# Changing a minibinder against a bacterial YtoQ family protein

Target, a YtoQ family protein: MSLKLYLSGEIHTDWREQIIKGAAGLDVHFSGPVTDHEASDDCGVAIMGAEEDKFWHDHKGAKLNAIRTRKAISNADIVVVRFGDKYKQWNAAFDAGYASALGKSLIIMHGADHQHALKEVDAAALAVVETPNEVIRILTYVLDGKL

Starting minibinder: GSDSFDELLDDYPVDEFFSADELEYIRKLADKSVGRGIAIMLSLAKYMDEDDRSNVKKLLKYAKDNPEDDDAFIKVMFLFAKYAVAALKGIKKS

This is the structural model for those sequences.
Amino acid sequence: MSLKLYLSGEIHTDWREQIIKGAAGLDVHFSGPVTDHEASDDCGVAIMGAEEDKFWHDHKGAKLNAIRTRKAISNADIVVVRFGDKYKQWNAAFDAGYASALGKSLIIMHGADHQHALKEVDAAALAVVETPNEVIRILTYVLDGKL
Amino acid sequence: GSDSFDELLDDYPVDEFFSADELEYIRKLADKSVGRGIAIMLSLAKYMDEDDRSNVKKLLKYAKDNPEDDDAFIKVMFLFAKYAVAALKGIKKS
Repeated sequence: MSLKLYLSGEIHTDWREQIIKGAAGLDVHFSGPVTDHEASDDCGVAIMGAEEDKFWHDHKGAKLNAIRTRKAISNADIVVVRFGDKYKQWNAAFDAGYASALGKSLIIMHGADHQHALKEVDAAALAVVETPNEVIRILTYVLDGKL
Repeated sequence: GSDSFDELLDDYPVDEFFSADELEYIRKLADKSVGRGIAIMLSLAKYMDEDDRSNVKKLLKYAKDNPEDDDAFIKVMFLFAKYAVAALKGIKKS
């Protein structure tokens, strides 16, 4: 059985692509706000930050995105939420709360400078990390038992 | 289009639960990057009890009144999601 990861949050870096590449040999399936529709074009949606693009300002798009997000988080084994430094991340905060309240294994990723502002979010997480590589190490441990 | 919020309201009979003033600031929030959280909340409003709906209204008003306080808004959105899930759990019990 493969693990299902939902990758939520910050949109201005390639952090999702780093995790997907680094996990290429692991039995893991990844999804994001729009990535569930198509395989190779899903990276483009992750780069664009679909939940904050003007395409997603449309209320019909918000309803479709909400249905997709709700299903993706519900089906996930692990939810990763990245909080970046430079952009408002209100949907990321909602996604973290939603995953936490559903009892999902939550991993929060942020820089050390955000520890105070995110302490309630971090307290709900099973792990708090700063880098994509730390996520890959967690996945390797979960799947292979390697420390 | 530009009137997509009215179409969203047609799908969810929220006027029973929210005043016109409250719907106006939900509209303002829906124009920001929190649209999918709003859609989830609206879809679940009828399954919330009155205390939870009241707390959701307080969180929405706080978010409207503090648009430049990103740290506070992060905490509000995190807590907002917990009421949505509480409503969802109530549906499963029914």

All structures and binding outcomes here are computed predictions, not laboratory measurements.

## Binder helices 1, 3 and 5

Does L44M/F78I weaken or strengthen the binder's grip on the target?

It weakens the predicted grip relative to the baseline, the best design so far, which at this point is the starting sequence. The changes put a flexible methionine in binder helix 3 and trade an aromatic ring for a branched side chain in helix 5. Neither design can be placed reliably on the target, so contacts cannot explain the loss.

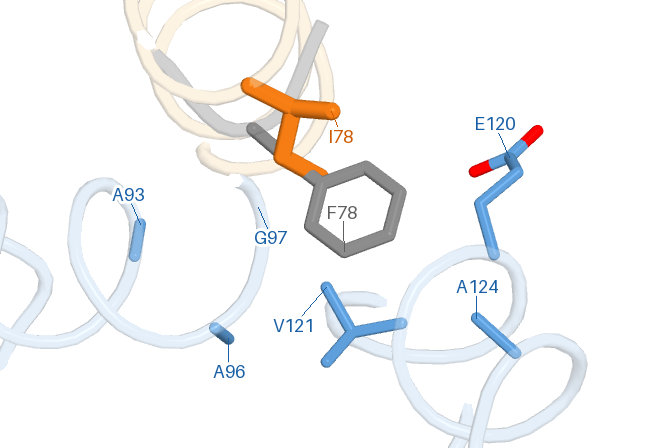
Binder change F78I near target A93, A96, G97, E120, V121 and A124, with the old side chain gray, the new one orange and the target's residues blue. In every panel, a dashed line is a polar contact in that particular model; the text follows the consensus of the predictions, so the two can differ.

Does the F78M variant bind more tightly than the baseline?

No, its predicted binding is weaker. Methionine keeps this helix 5 position hydrophobic but gives up the broad, flat ring. That shape may matter, although the binder's placement remains too uncertain to tell.

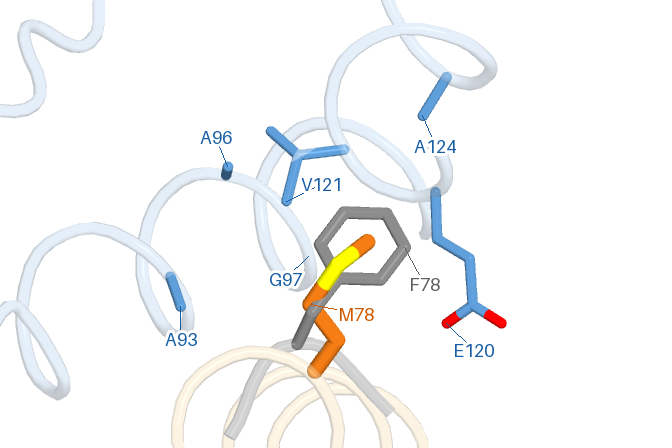
Binder change F78M with target A93, A96, G97, E120, V121 and A124.

After S4Q/F5T/K89V, how well is the binder expected to bind?

Probably less well than before. Binder helix 1 gains a longer polar side chain and loses an aromatic one, while helix 5 loses a positive charge. With no dependable model of either complex, no single change can be blamed.

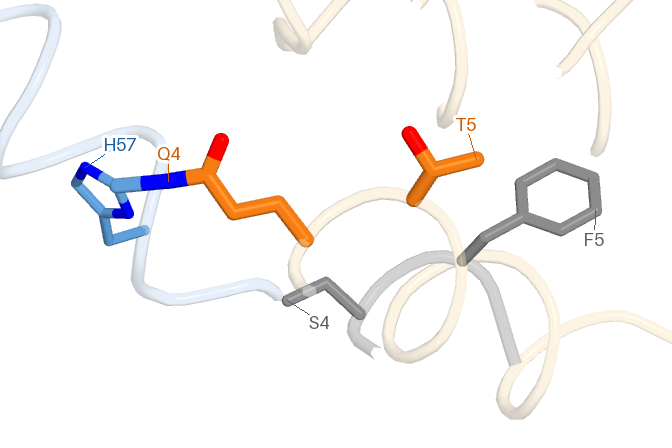
Binder changes S4Q/F5T near target H57, with the old binder laid onto the new pose.

Does F78L raise binding?

It doesn't; predicted binding falls, and the binder still has no settled position. Leucine suits a helix well, so this trial, together with F78M, suggests that hydrophobicity alone cannot replace the size or shape of binder F78. The starting design remains the baseline.

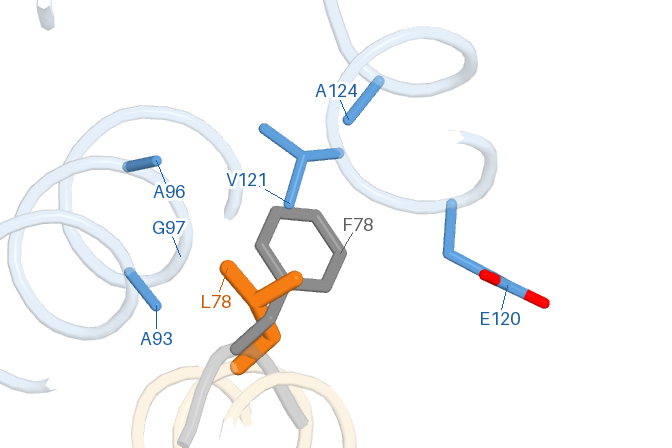
Binder change F78L with target A93, A96, G97, E120, V121 and A124.

Does A86R loosen or tighten the binder's hold?

It tightens the predicted hold, and A86R joins the baseline. The binder now takes a well-defined position on the target, yet the new arginine in helix 5 makes no lasting contact with it. The benefit may be indirect, perhaps through surface charge.

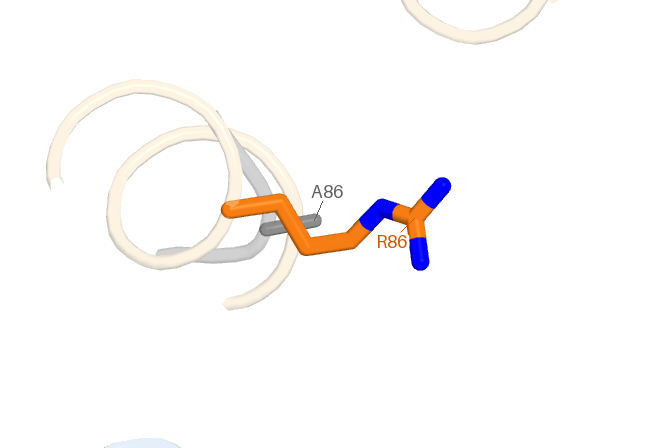
Binder change A86R, with no target residue close enough to draw.

Is the S4E variant a tighter binder than the baseline?

No, predicted binding is essentially unchanged, and the change is not kept. Binder S4 in helix 1 grazes target H59, whereas the glutamate finds no steady partner. Elsewhere, binder K75 gains a salt bridge to target E120, with no evident net benefit.

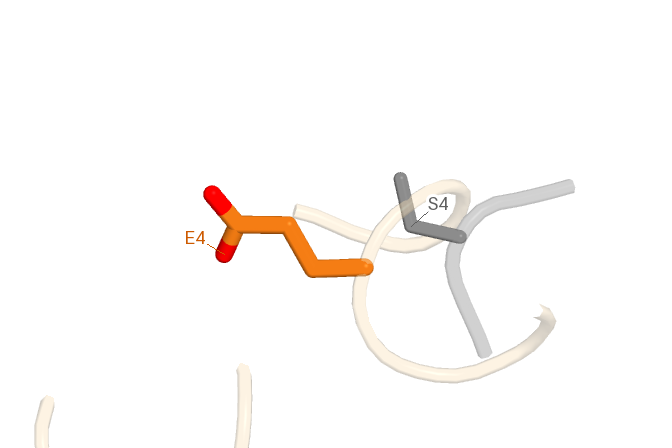
Binder change S4E, with no target residue near enough to show.

With D71E/L88P, how well is the binder predicted to bind?

Probably less well than the baseline, which stays as it is. Before the changes, binder D71 and L88 in helix 5 rest against target A117 and Y98, respectively; afterwards, the whole placement becomes uncertain. Proline interrupts a helix's backbone hydrogen bonds, making L88P a plausible cause, though this trial does not isolate it.

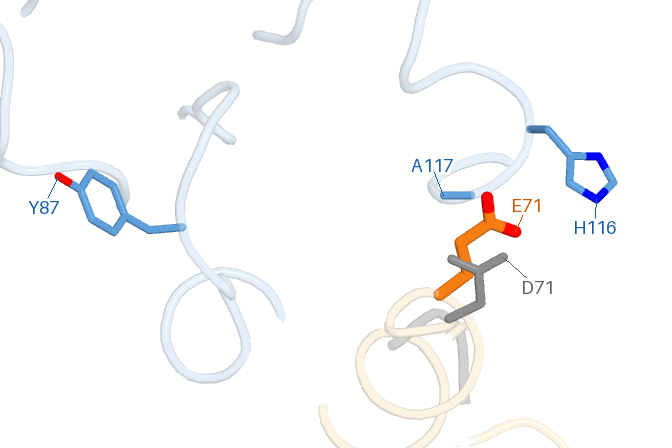
Binder change D71E with target Y87, H116 and A117.

## Around the loop between binder helices 2 and 3

Does D31N increase binding?

It doesn't; computed binding is flat, and the baseline keeps its aspartate. Neither side chain at this helix 2 position stays in contact with the target, which may be why removing the charge matters so little.

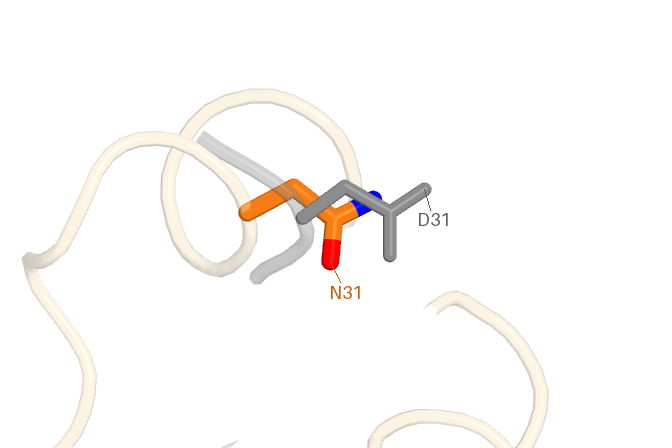
Binder change D31N, with no target residue within drawing range.

Does G1S/V34G/R36T weaken or strengthen the grip?

It greatly strengthens the predicted grip, and all three changes enter the baseline. Binder R36 in helix 3 lies against target N65, A66, T69 and N91, with a hydrogen bond to T69 and a salt bridge to target D95. The smaller threonine keeps only the N65 contact. In the binder's loop, V34G removes a faint touch on target N91, while binder position 1 has no steady contact either way.

Hydrogen bonds appear elsewhere: from the backbone of binder S33 to target N91, from binder D70 to target W90, and from binder D71 to target H116. Binder I74 and M77 lose their packing on target A93 and W90, respectively. Less bulk around the loop may let the binder seat itself better, but the credit cannot be divided among the changes.

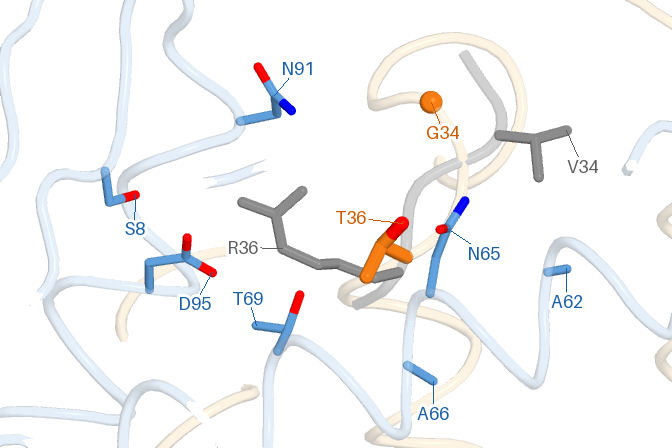
Binder changes V34G/R36T with target S8, A62, N65, A66, T69, N91 and D95.

## Binder helix 1 and the far end of helix 5

Does the S4H variant hold the target more tightly than the baseline?

No, predicted binding is far weaker. Binder S4 only brushes target H57, whereas the histidine packs against target D58 and hydrogen-bonds to it. Other contacts form too, including a backbone hydrogen bond from binder G37 to target N91. However, binder E7, S33 and D70 lose their hydrogen bonds to target H59, N91 and W90, respectively. The local gain seems to come at the expense of the wider fit.

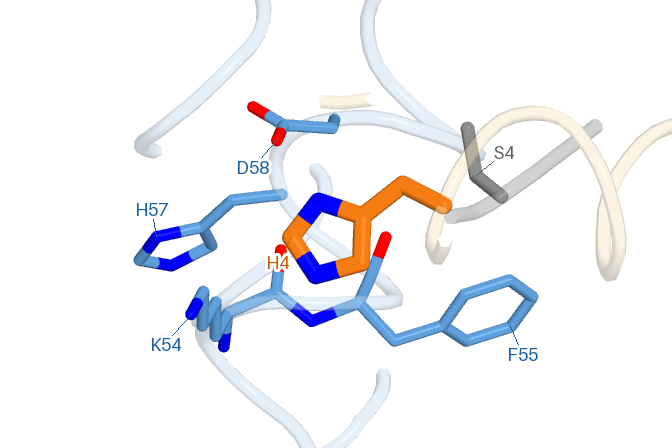
Binder change S4H with target K54, F55, H57 and D58.

After V85G, how strong is the modelled binding?

Probably much weaker than before. Binder V85 in helix 5 nestles against target Y98, A101 and L102, a hydrophobic patch that glycine scarcely reaches. Despite some new packing elsewhere, hydrogen bonds to target H59, W90 and H116 disappear. Glycine likely leaves a gap and may also loosen the helix.

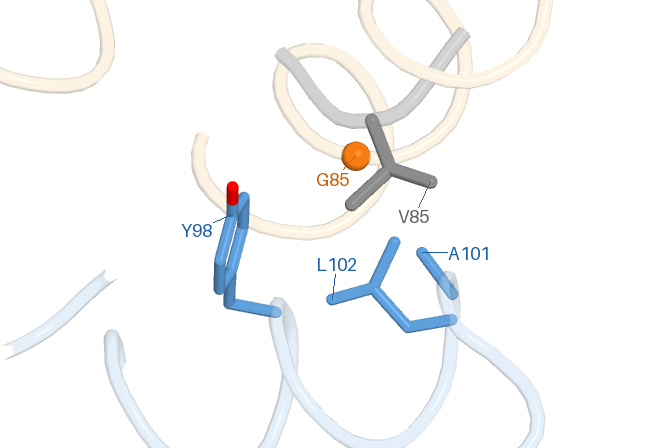
Binder change V85G with target Y98, A101 and L102.

Does D11E/F80A improve binding?

It doesn't; predicted binding drops sharply, and the baseline stands. In helix 1, binder E11 keeps the aspartate's salt bridge to target K63 but not its hydrogen bond to target H59. In helix 5, binder F80 leans on target F94, which alanine hardly reaches. Binder D70 also loses its hydrogen bond to target W90. Lost aromatic packing is a reasonable explanation, though either change could be responsible.

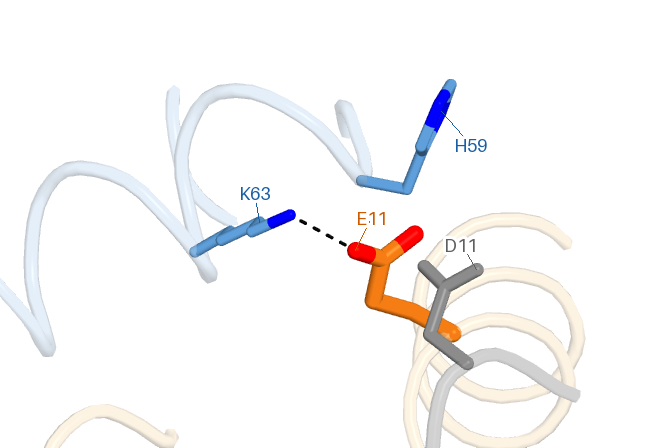
Binder change D11E with target H59 and K63.

## Along binder helix 5

Does D71E/Y83L make the grip weaker or stronger?

Stronger, in the prediction, and both changes are carried forward. Binder D71 hydrogen-bonds to target H116 and rests on target A117. The longer glutamate keeps that bond and exchanges the packing for a salt bridge to target K119. Binder position 83 has no steady contact before or after, while binder E7 and F78 lose contact with target H59 and A93, respectively. The extra reach of glutamate may explain the gain, but Y83L could contribute indirectly.

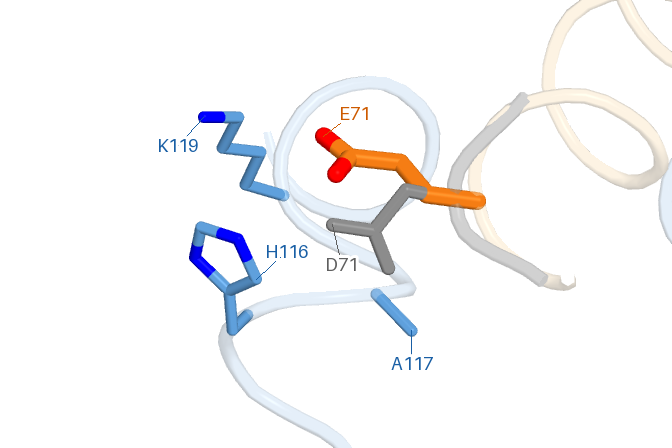
Binder change D71E with target H116, A117 and K119.

Does the L79R variant bind more tightly than this baseline?

No, modelled binding is about the same, so leucine stays. Binder L79 has no regular partner on the target, whereas arginine forms a salt bridge with target E120. Binder K75 already pairs with that glutamate, so another positive charge may have little to add.

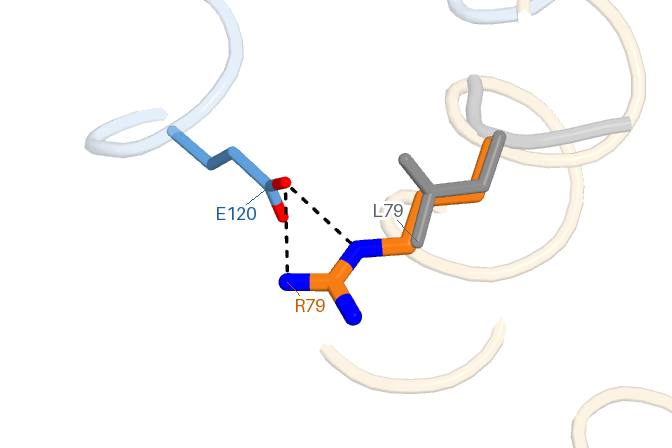
Binder change L79R with target E120.

After S4E/M77F, how well is the binder expected to hold on?

Probably less well than before. Binder M77 fits against target N91, A93 and F94; phenylalanine keeps F94 but swaps the others for W90. Binder D70 and I74 stop packing against that tryptophan, while binder K32 and S33 move onto it. In helix 1, binder E4 skims target G61, where serine has no steady contact. Since S4E alone is neutral on an earlier baseline, a poor fit of the rigid ring is the likelier cause, though unproven.

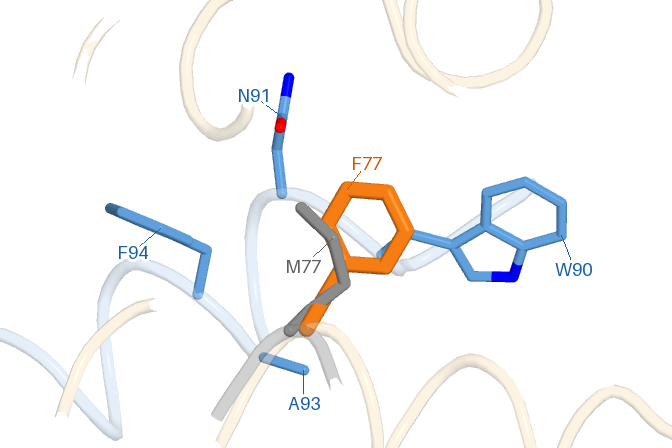
Binder change M77F with target W90, N91, A93 and F94.

Does G35A/F73M/V85G raise binding?

It doesn't; it lowers predicted binding by a wide margin. In the binder's loop, G35A shifts a glancing contact from target A62 to W56. F73M keeps packing against target W90 but loses N91, and V85G again all but abandons target Y98, A101 and L102. Binder E71 also loses its hydrogen bond to target H116. V85G is very costly alone and may account for much of this loss, leaving the effects of the other changes uncertain.

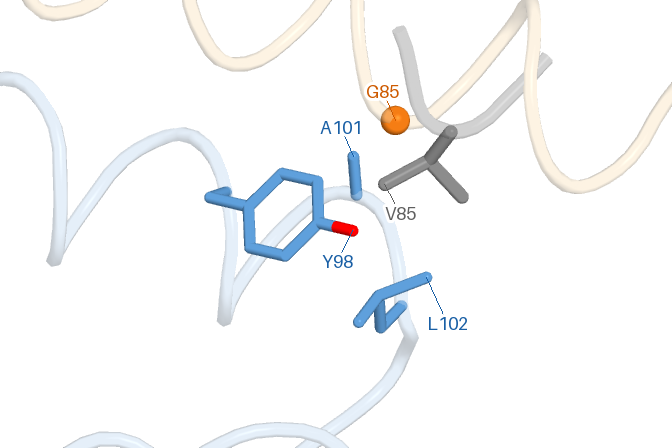
Binder change V85G beside target Y98, A101 and L102.

## The whole interface

The best design overall carries G1S/V34G/R36T/D71E/Y83L/A86R. It is predicted to bind far better than the start, with a confidently modelled interface.

Its sequence: SSDSFDELLDDYPVDEFFSADELEYIRKLADKSGGTGIAIMLSLAKYMDEDDRSNVKKLLKYAKDNPEDDEAFIKVMFLFAKLAVRALKGIKKS

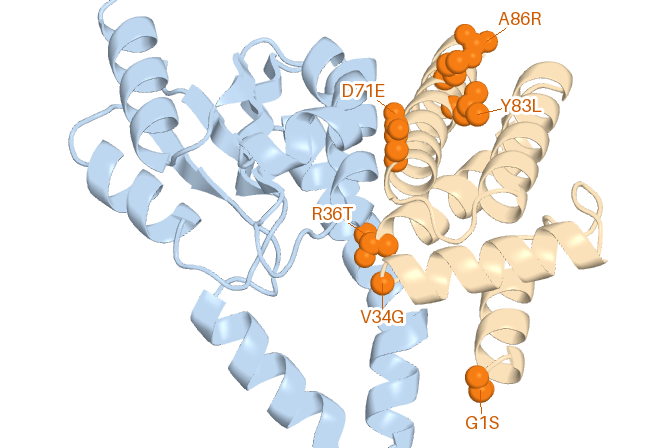
The final complex, with the target pale blue, the binder pale orange and the side chains that differ from the start as orange spheres.

What does this target want from a binder?

The predictions favor a long hydrophobic face on binder helix 5. Binder F73 and I74 cover target W90, while binder M77, F80 and A81 gather around target F94. Binder F78 lays its ring on target A96, G97, V121 and A124, and binder V85 covers target Y98, A101 and L102. From helix 3, binder I40 adds packing on target F94 and Y98 and joins binder L44 against target R70.

Around this face, the models favor complementary polar groups: acidic side chains at binder positions 11 and 71 for target K63 and K119, and lysine at binder position 75 for target E120. Binder D70, E71 and the S33 backbone hydrogen-bond to target W90, H116 and N91, respectively. Smaller residues at binder positions 34 and 36 are favored as part of a combined change, and arginine at 86 helps for reasons its contacts do not reveal.

The predictions argue against glycine at binder position 85, histidine at 4, and leucine or methionine at 78. Less certainly, because they come with other changes, they disfavor phenylalanine at 77, isoleucine at 78, alanine at 80 and proline at 88. An added salt bridge or hydrogen bond does not guarantee better predicted binding, so it should be weighed against what happens across the rest of the interface.